Side-chain swaps in a minibinder against Solimonas CheW

The target was the chemotaxis protein CheW from Solimonas, possibly just one domain of it: MSALARKTDGEFARWVCFGLGSQEYGLPILQVHEVLRPLPIEPVPGAPDIVPGVVNLRGQVVTVIDLRRYLVLPVTPIGTETRIVVVEHDGETFGLLVDRIGEVSKIALNAIKPVPTLHRQGNRYGFAGVVGRGAVLLTLLDVDALFAAMPR

The starting design was this 64-residue helical minibinder: MLTFFQALEIAGEVSREEAKSEEQFRENIRYVLRAFAEEGWDEVVKNYTAEELREKAKELIKKL

Structure prediction before any mutation:
């Protein structure tokens, strides 16, 4: 009898991919509640620059985080491809403003490479890793890590 | 001590609880957020517990 047990190693995880400027990012599909076209954003006077405001999602106030500003990336006006990726952290719901939504990618866990030690954004924001997809490098994020690095 | 995000959540919760319509909810949240900003977000998160801030938001809405 072989020792072949059902293996959990080498499994795949699915990632919701999205764009910020010319770069590609991903969040675990299990961390994404839904993806929305931009709702009207109510400005929050005096808020940090990374918070353009709040949206009313079916009667719930959801704080919007502009990932381009948070990650210090180029910022362009909201356009037809702009999306809000709804996530949860510590029991609170947030909307992540992204430039475009991409495909859901199935990625082998063993294909994920660590973020290089000298990558300052990776160290600062706790990027989970990177993976090559043809000519494109996909940077993998984790919601809890992103919020742990945010101002209180 | 609160965080900025917790203060926003409280404003939203109270604004919804005190509203009879979506129009009233939008009016409530806009008014409450402006009032908190006028006091200063650093002061709001530092000076109030969650319960105190909820009470403050309710009082603000009553004046609306």

The site on CheW comprised a loop from Glu42 to Val51, a largely nonpolar strand surface including Val54, Val61, Thr63, Ile65 and Phe94, and nearby residues such as Asn56, Gly59, Glu92 and Met150. All structures and binding changes here came from computation, and none was observed in an experiment. Each round was compared with the working design, meaning the best one up to that point.

In round 1, the variant with binder Phe4 to Lys and Phe25 to Met was predicted to lose much of its affinity. Phe4, in the first helix, had nestled against CheW's Val44, Ala47, Pro48 and Val51, while Phe25, in the second, lay against Asn56 and Val61. The variant could not be placed reliably. A charge in that greasy patch seemed a likely problem, though either swap could have contributed.

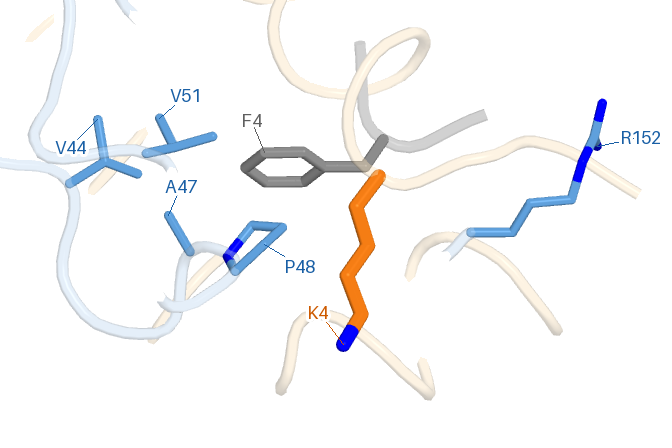
Phe4 to Lys near CheW's Val44, Ala47, Pro48 and Val51, with the old side chain gray, the new one orange and target residues blue. Only one of the repeated predictions is pictured each time, with dashes for its possible hydrogen bonds; the text goes by what most predictions agree on, which may be fewer bonds.

Round 2 introduced Trp41 to Lys, and the result was a steep decline in predicted binding. From the binder's third helix, tryptophan had covered target Val44 and Gly46 and hydrogen-bonded to the backbone of Pro45. Lysine left the docking uncertain, probably because a flexible chain could not replace a flat ring that also donated a hydrogen bond.

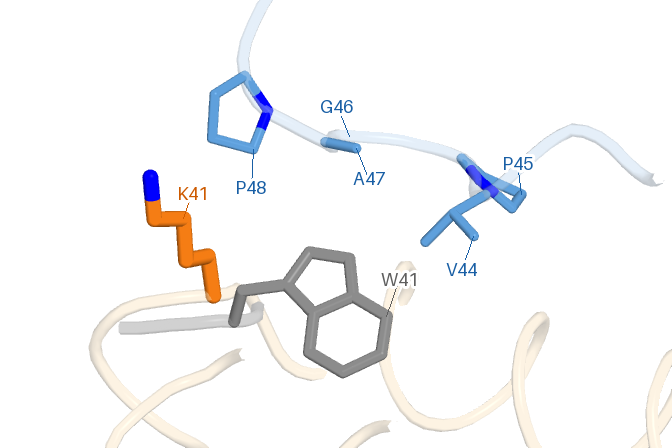
Trp41 to Lys, overlaid on the earlier pose, beside CheW's Val44 to Pro48.

For round 3, with Phe4 to Tyr and Phe5 to Met, modelled binding deteriorated sharply. Phe5 had sat on a second patch, formed by CheW's Thr63, Ile65, Phe94 and Met150. Both neighboring rings changed together and no dependable complex emerged, so the blame could not be divided.

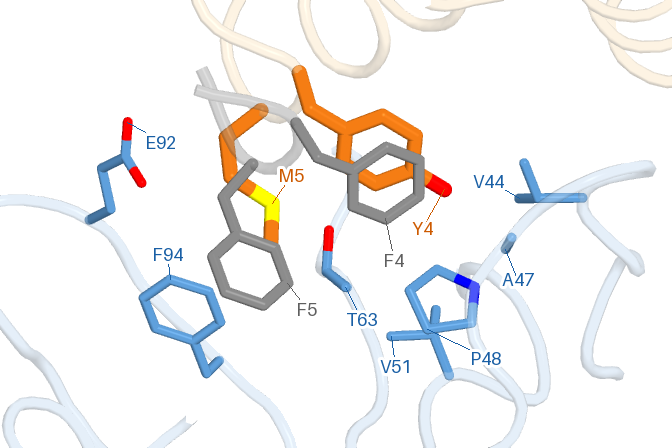
Phe4 to Tyr and Phe5 to Met among CheW's Val44, Pro48, Thr63 and Phe94.

The verdict on round 4, Phe4 to Val, was greatly reduced predicted binding. Valine kept the position nonpolar, yet the binder's placement became doubtful. It was presumably too short to span the target surface from Val44 to Val51.

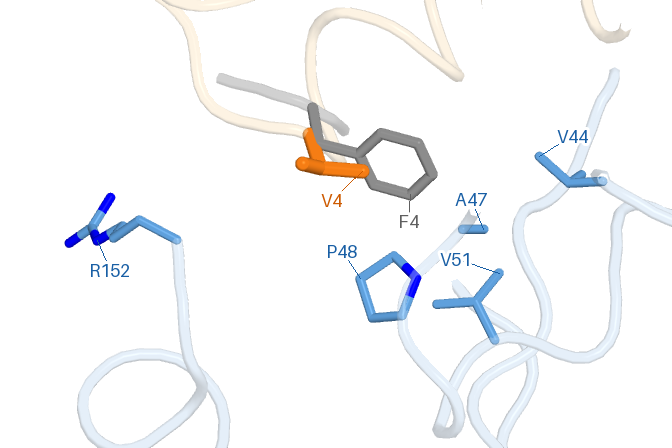
Phe4 to Val facing CheW's Val44, Ala47, Pro48 and Val51.

Round 5, Phe5 to Leu, amounted to a major downgrade in computed binding. No trustworthy arrangement was found, which suggested that CheW's Ile65, Phe94 and Met150 suited a broad aromatic face better than a smaller, branched group.

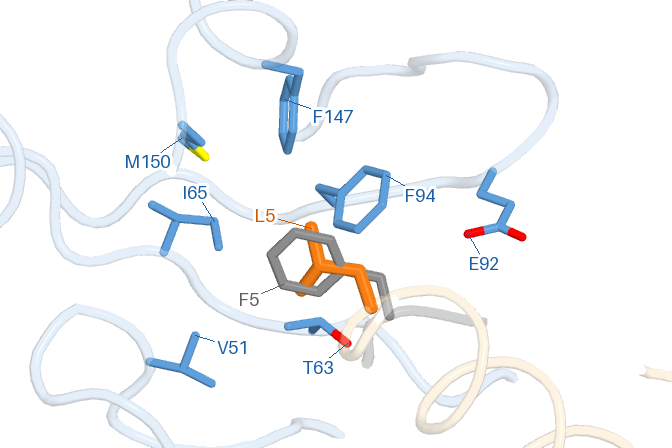
Phe5 to Leu near CheW's Thr63, Ile65, Phe94 and Met150.

With Glu22 to His and Phe25 to Ser in round 6, the predicted change in binding was a decrease. Binder Glu22 had hydrogen-bonded to target Asn56, and Phe25 had covered Asn56 and Val61. The new geometry was unclear, and losing either the bond or the ring could have accounted for the drop.

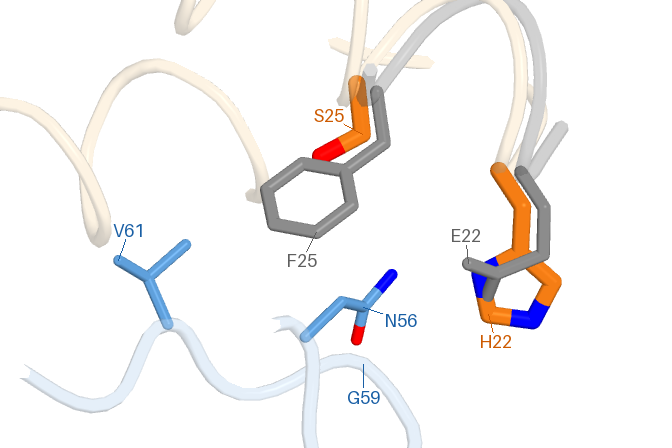
Glu22 to His and Phe25 to Ser beside CheW's Asn56, Gly59 and Val61.

The Phe5 to Arg variant of round 7 was expected to bind far more weakly. CheW's acidic Glu92 lay nearby, but the variant found no convincing fit. The swap likely traded a well-matched ring for a charge that was costly to bury against Ile65 and Phe94.

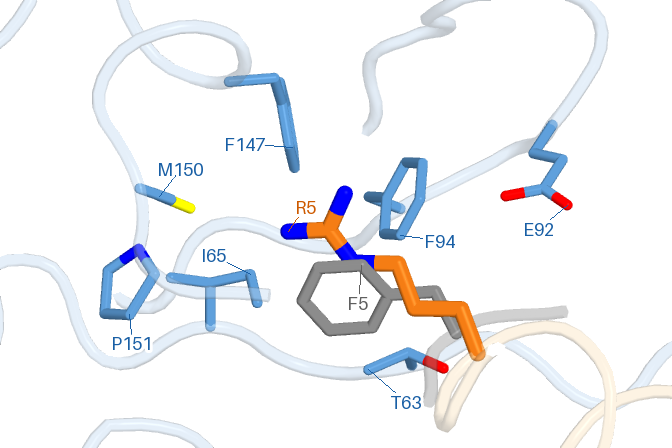
Phe5 to Arg near CheW's Ile65, Glu92, Phe94 and Met150.

Round 8 brought in Ile29 to Leu, and with it an improvement in predicted binding. In the binder's second helix, isoleucine had rested on target Val61, whereas leucine only grazed Glu42, Val54 and Val61. Those light contacts did not explain the gain, although leucine's greater comfort in helices may have helped. Leu29 entered the working design.

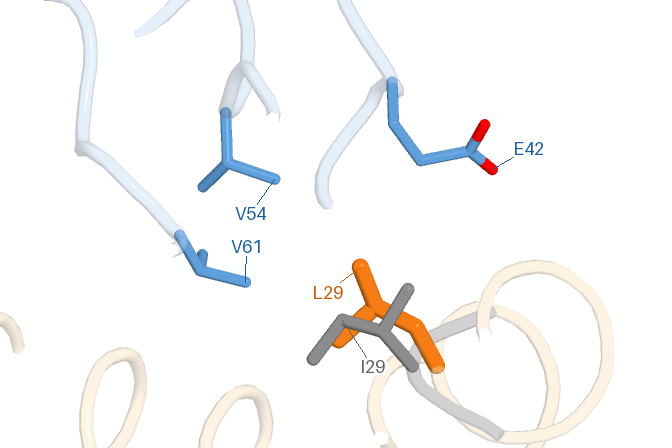
Ile29 to Leu beside CheW's Glu42, Val54 and Val61.

In round 9, with Phe4 to Tyr alone, computed binding fell a long way. One added hydroxyl was enough to leave the complex ill-defined. Taken with the valine result, this suggested that CheW's patch around Pro48 and Val51 needed a full ring but had no room or partner for a polar tip.

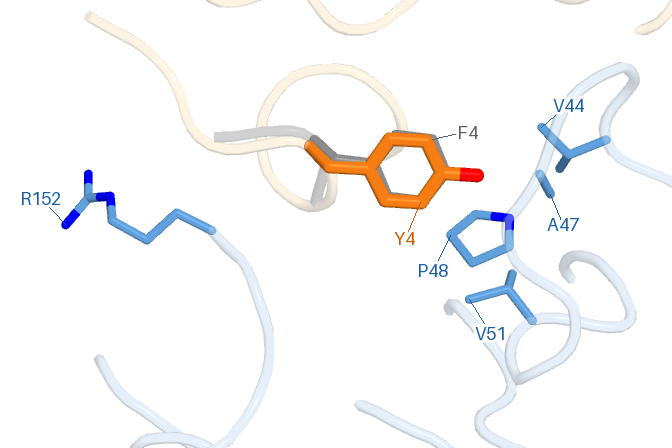
Phe4 to Tyr against CheW's Val44, Ala47, Pro48 and Val51.

Round 10 tried Gly12 to Leu, and the model's verdict was reduced binding. Glycine, in the first helix, had only brushed target Val61, and leucine made fuller contact. The binder also gained a Met1 backbone hydrogen bond to Arg152 and a Phe5 contact with Val51. However, its Arg16 stopped resting on Gly59, and its Glu13 came near the similarly charged Glu92. The added bulk may have nudged the helix into a poorer position overall.

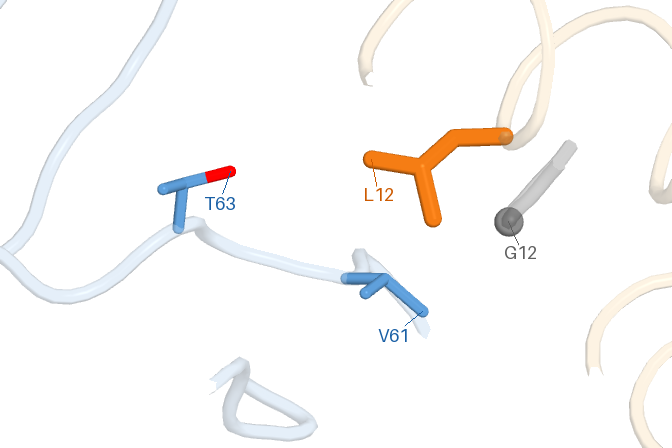
Gly12 to Leu next to CheW's Val61 and Thr63.

Leu8 to Ser, in round 11, counted as a severe downgrade in predicted binding. One helical turn from Phe4, the binder's leucine had bridged CheW's Val44 and Thr63. The serine variant had no settled placement, plausibly because a small polar group left a hole in the middle of the nonpolar interface.

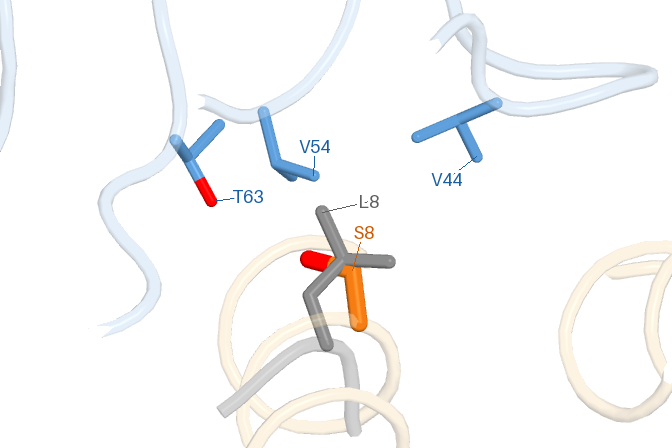
Leu8 to Ser near CheW's Val44, Val54 and Thr63.

For Glu9 to Asp with Trp41 to Ser, in round 12, the model returned a large decrease in binding. Binder Glu9 had lain against target Glu92, and aspartate kept that negative charge. Serine removed the ring that had covered Val44 and Gly46. The docking was unreliable, and round 2 made the lost tryptophan the likelier cause, without clearing the aspartate.

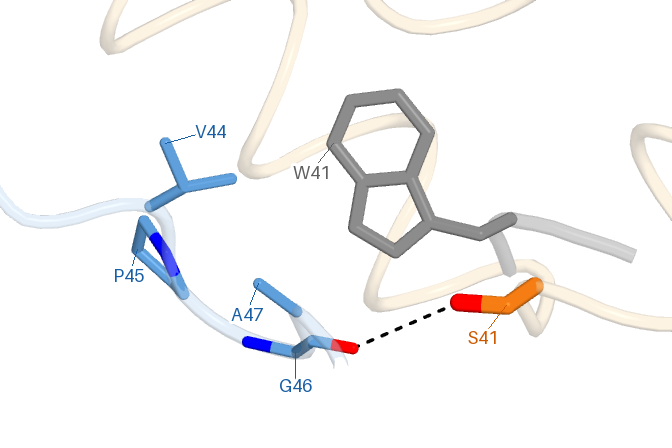
Trp41 to Ser beside CheW's Val44, Pro45, Gly46 and Ala47.

Round 13's variant, Leu8 to Ile with Leu29 to Tyr, was predicted to give up a great deal of affinity, and its orientation was uncertain. Isoleucine branches closer to the backbone and might have fitted poorly between CheW's Val44 and Thr63. Tyrosine might equally have crowded Val54 and Val61.

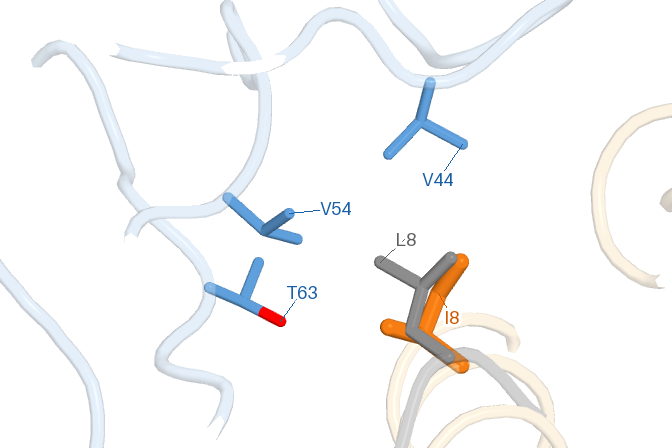
Leu8 to Ile facing CheW's Val44, Val54 and Thr63.

Introducing Arg16 to Asp in round 14 produced a heavy decline in modelled binding. The binder's arginine had lain along target Gly59 and hydrogen-bonded to its backbone. No credible complex formed with aspartate, which is much shorter and cannot donate such a bond.

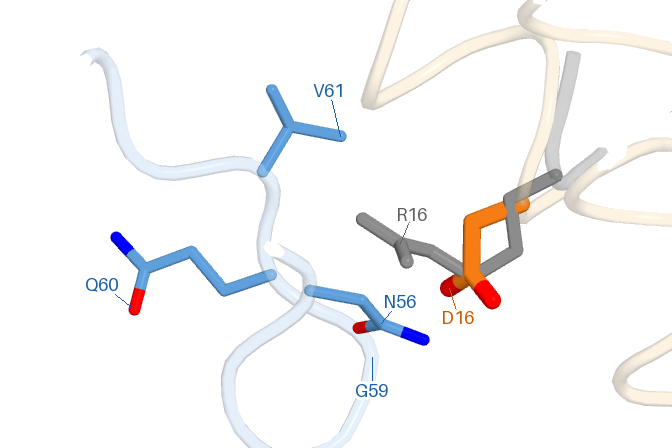
Arg16 to Asp near CheW's Asn56, Gly59, Gln60 and Val61.

In round 15, under Ala37 to Leu, predicted binding worsened drastically. The alanine, in the binder's second helix, had sat directly on CheW's Pro45. Leucine left the fit unresolved, probably because the helix ran too close to that loop to admit much more than a methyl group.

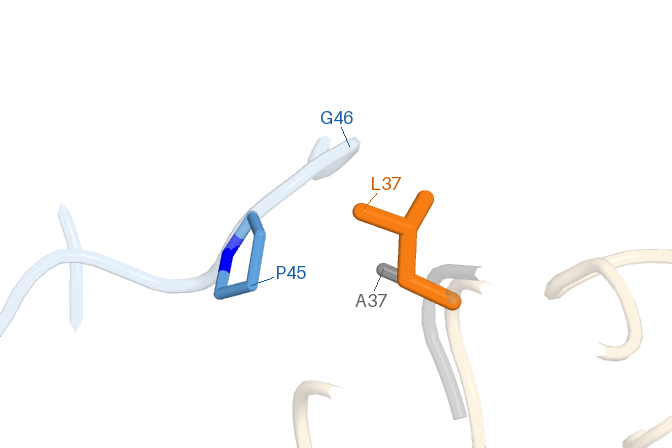
Ala37 to Leu beside CheW's Pro45 and Gly46.

The computed verdict on round 16, Leu8 to Tyr with Arg26 to Val, was much weaker binding. Binder Arg26 had made no consistent contact with CheW, so suspicion fell on the bulky tyrosine replacing leucine at Val44 and Thr63. With two swaps and no reliable structure, that remained a guess.

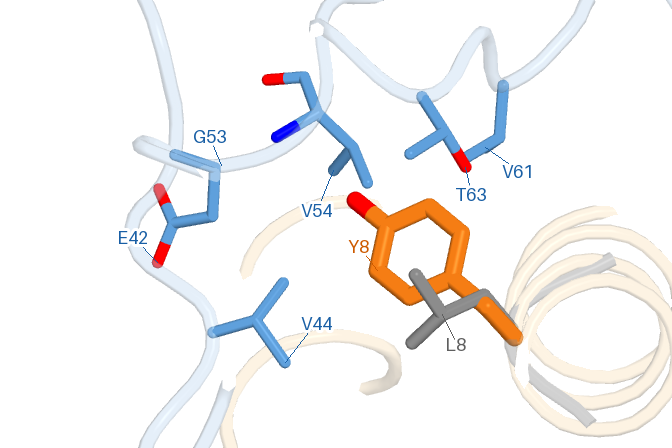
Leu8 to Tyr, overlaid on the earlier pose, among CheW's Val44, Val54, Val61 and Thr63.

Round 17, Leu33 to Phe, came out as an upgrade to predicted binding. From the binder's second helix, leucine had only skimmed target Pro43, Val44 and Pro45. Phenylalanine settled against both Val44 and Val54, apparently filling spare nonpolar space between the loop and the strand. Phe33 joined Leu29 in the working design.

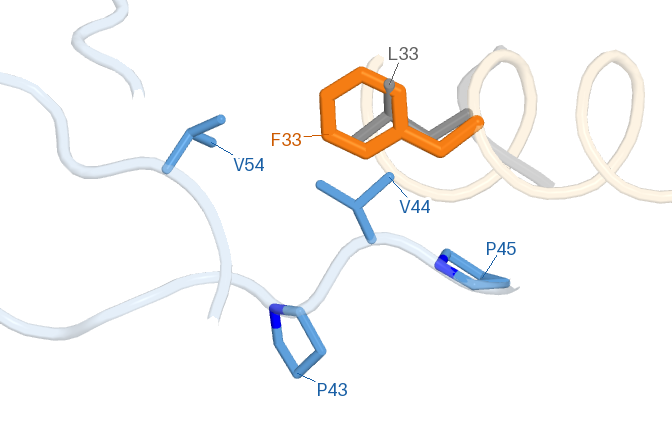
Leu33 to Phe among CheW's Pro43, Val44, Pro45 and Val54.

For Glu9 to Gln with Glu22 to Trp, in round 18, the calculated change in binding was downward. Glutamine still touched CheW's Glu92, now without the like-charge pairing, and binder Arg26 gained a salt bridge to Glu42. Tryptophan, though, merely leaned on Asn56, where Glu22 had made a hydrogen bond. That loss may have outweighed the gains, but neither swap was tested alone.

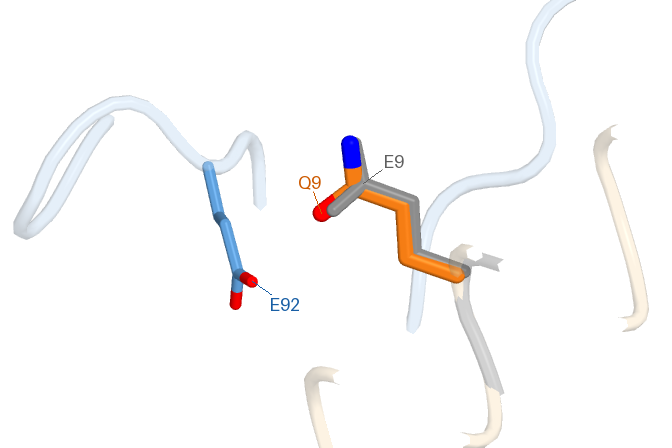
Glu9 to Gln next to CheW's Glu92.

The variant in round 19, Glu9 to Lys with Phe36 to Trp, was predicted to gain affinity. Lysine stayed against target Glu92 and ended the like-charge pairing, although no salt bridge appeared. Binder position 36 made no lasting target contact with either ring, while Phe4 recovered a contact with Val44. Charge relief was a reasonable explanation, but Trp36 could have helped indirectly. Both swaps were kept.

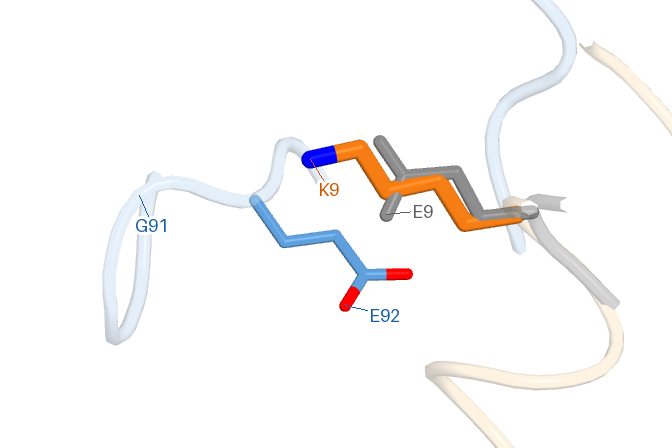
Glu9 to Lys near CheW's Gly91 and Glu92.

The best design therefore carried Glu9 to Lys, Ile29 to Leu, Leu33 to Phe and Phe36 to Trp. Its interface was modelled with confidence, and it was predicted to bind far better than the start.

Its sequence was: MLTFFQALKIAGEVSREEAKSEEQFRENLRYVFRAWAEEGWDEVVKNYTAEELREKAKELIKKL

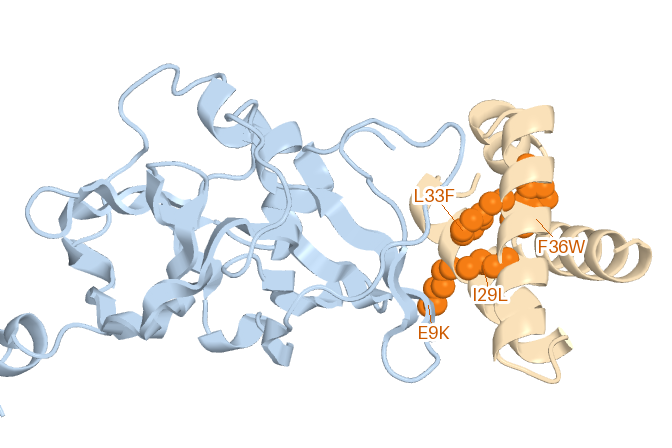
The whole final complex, with CheW pale blue, the binder pale orange and side chains that differ from the start as orange spheres.

Overall, the predictions favored closely fitted nonpolar side chains on the binder. They called for Phe4 on CheW's Val44, Ala47, Pro48 and Val51, Phe5 on the patch around Ile65, Phe94 and Met150, and Leu8 between Val44 and Thr63. They also favored Leu29 at Val61, Phe33 across Val44 and Val54, and Trp41 over the Pro45 loop. Phe25 stayed on Val61, though it was only ever changed in pairs.

Around that core, the preferred design used Arg16 to hydrogen-bond to the target's Gly59 backbone, Glu22 to bond to Asn56, and Arg30, never varied, to form a salt bridge with Glu42. It faced Glu92 with lysine instead of another acid, a swap seen only alongside Trp36. The things the predictions argued against were shrinking or adding polarity to the nonpolar anchors, putting an acid at position 16, and adding bulk at Gly12 or Ala37, where the binder already appeared to run close to CheW.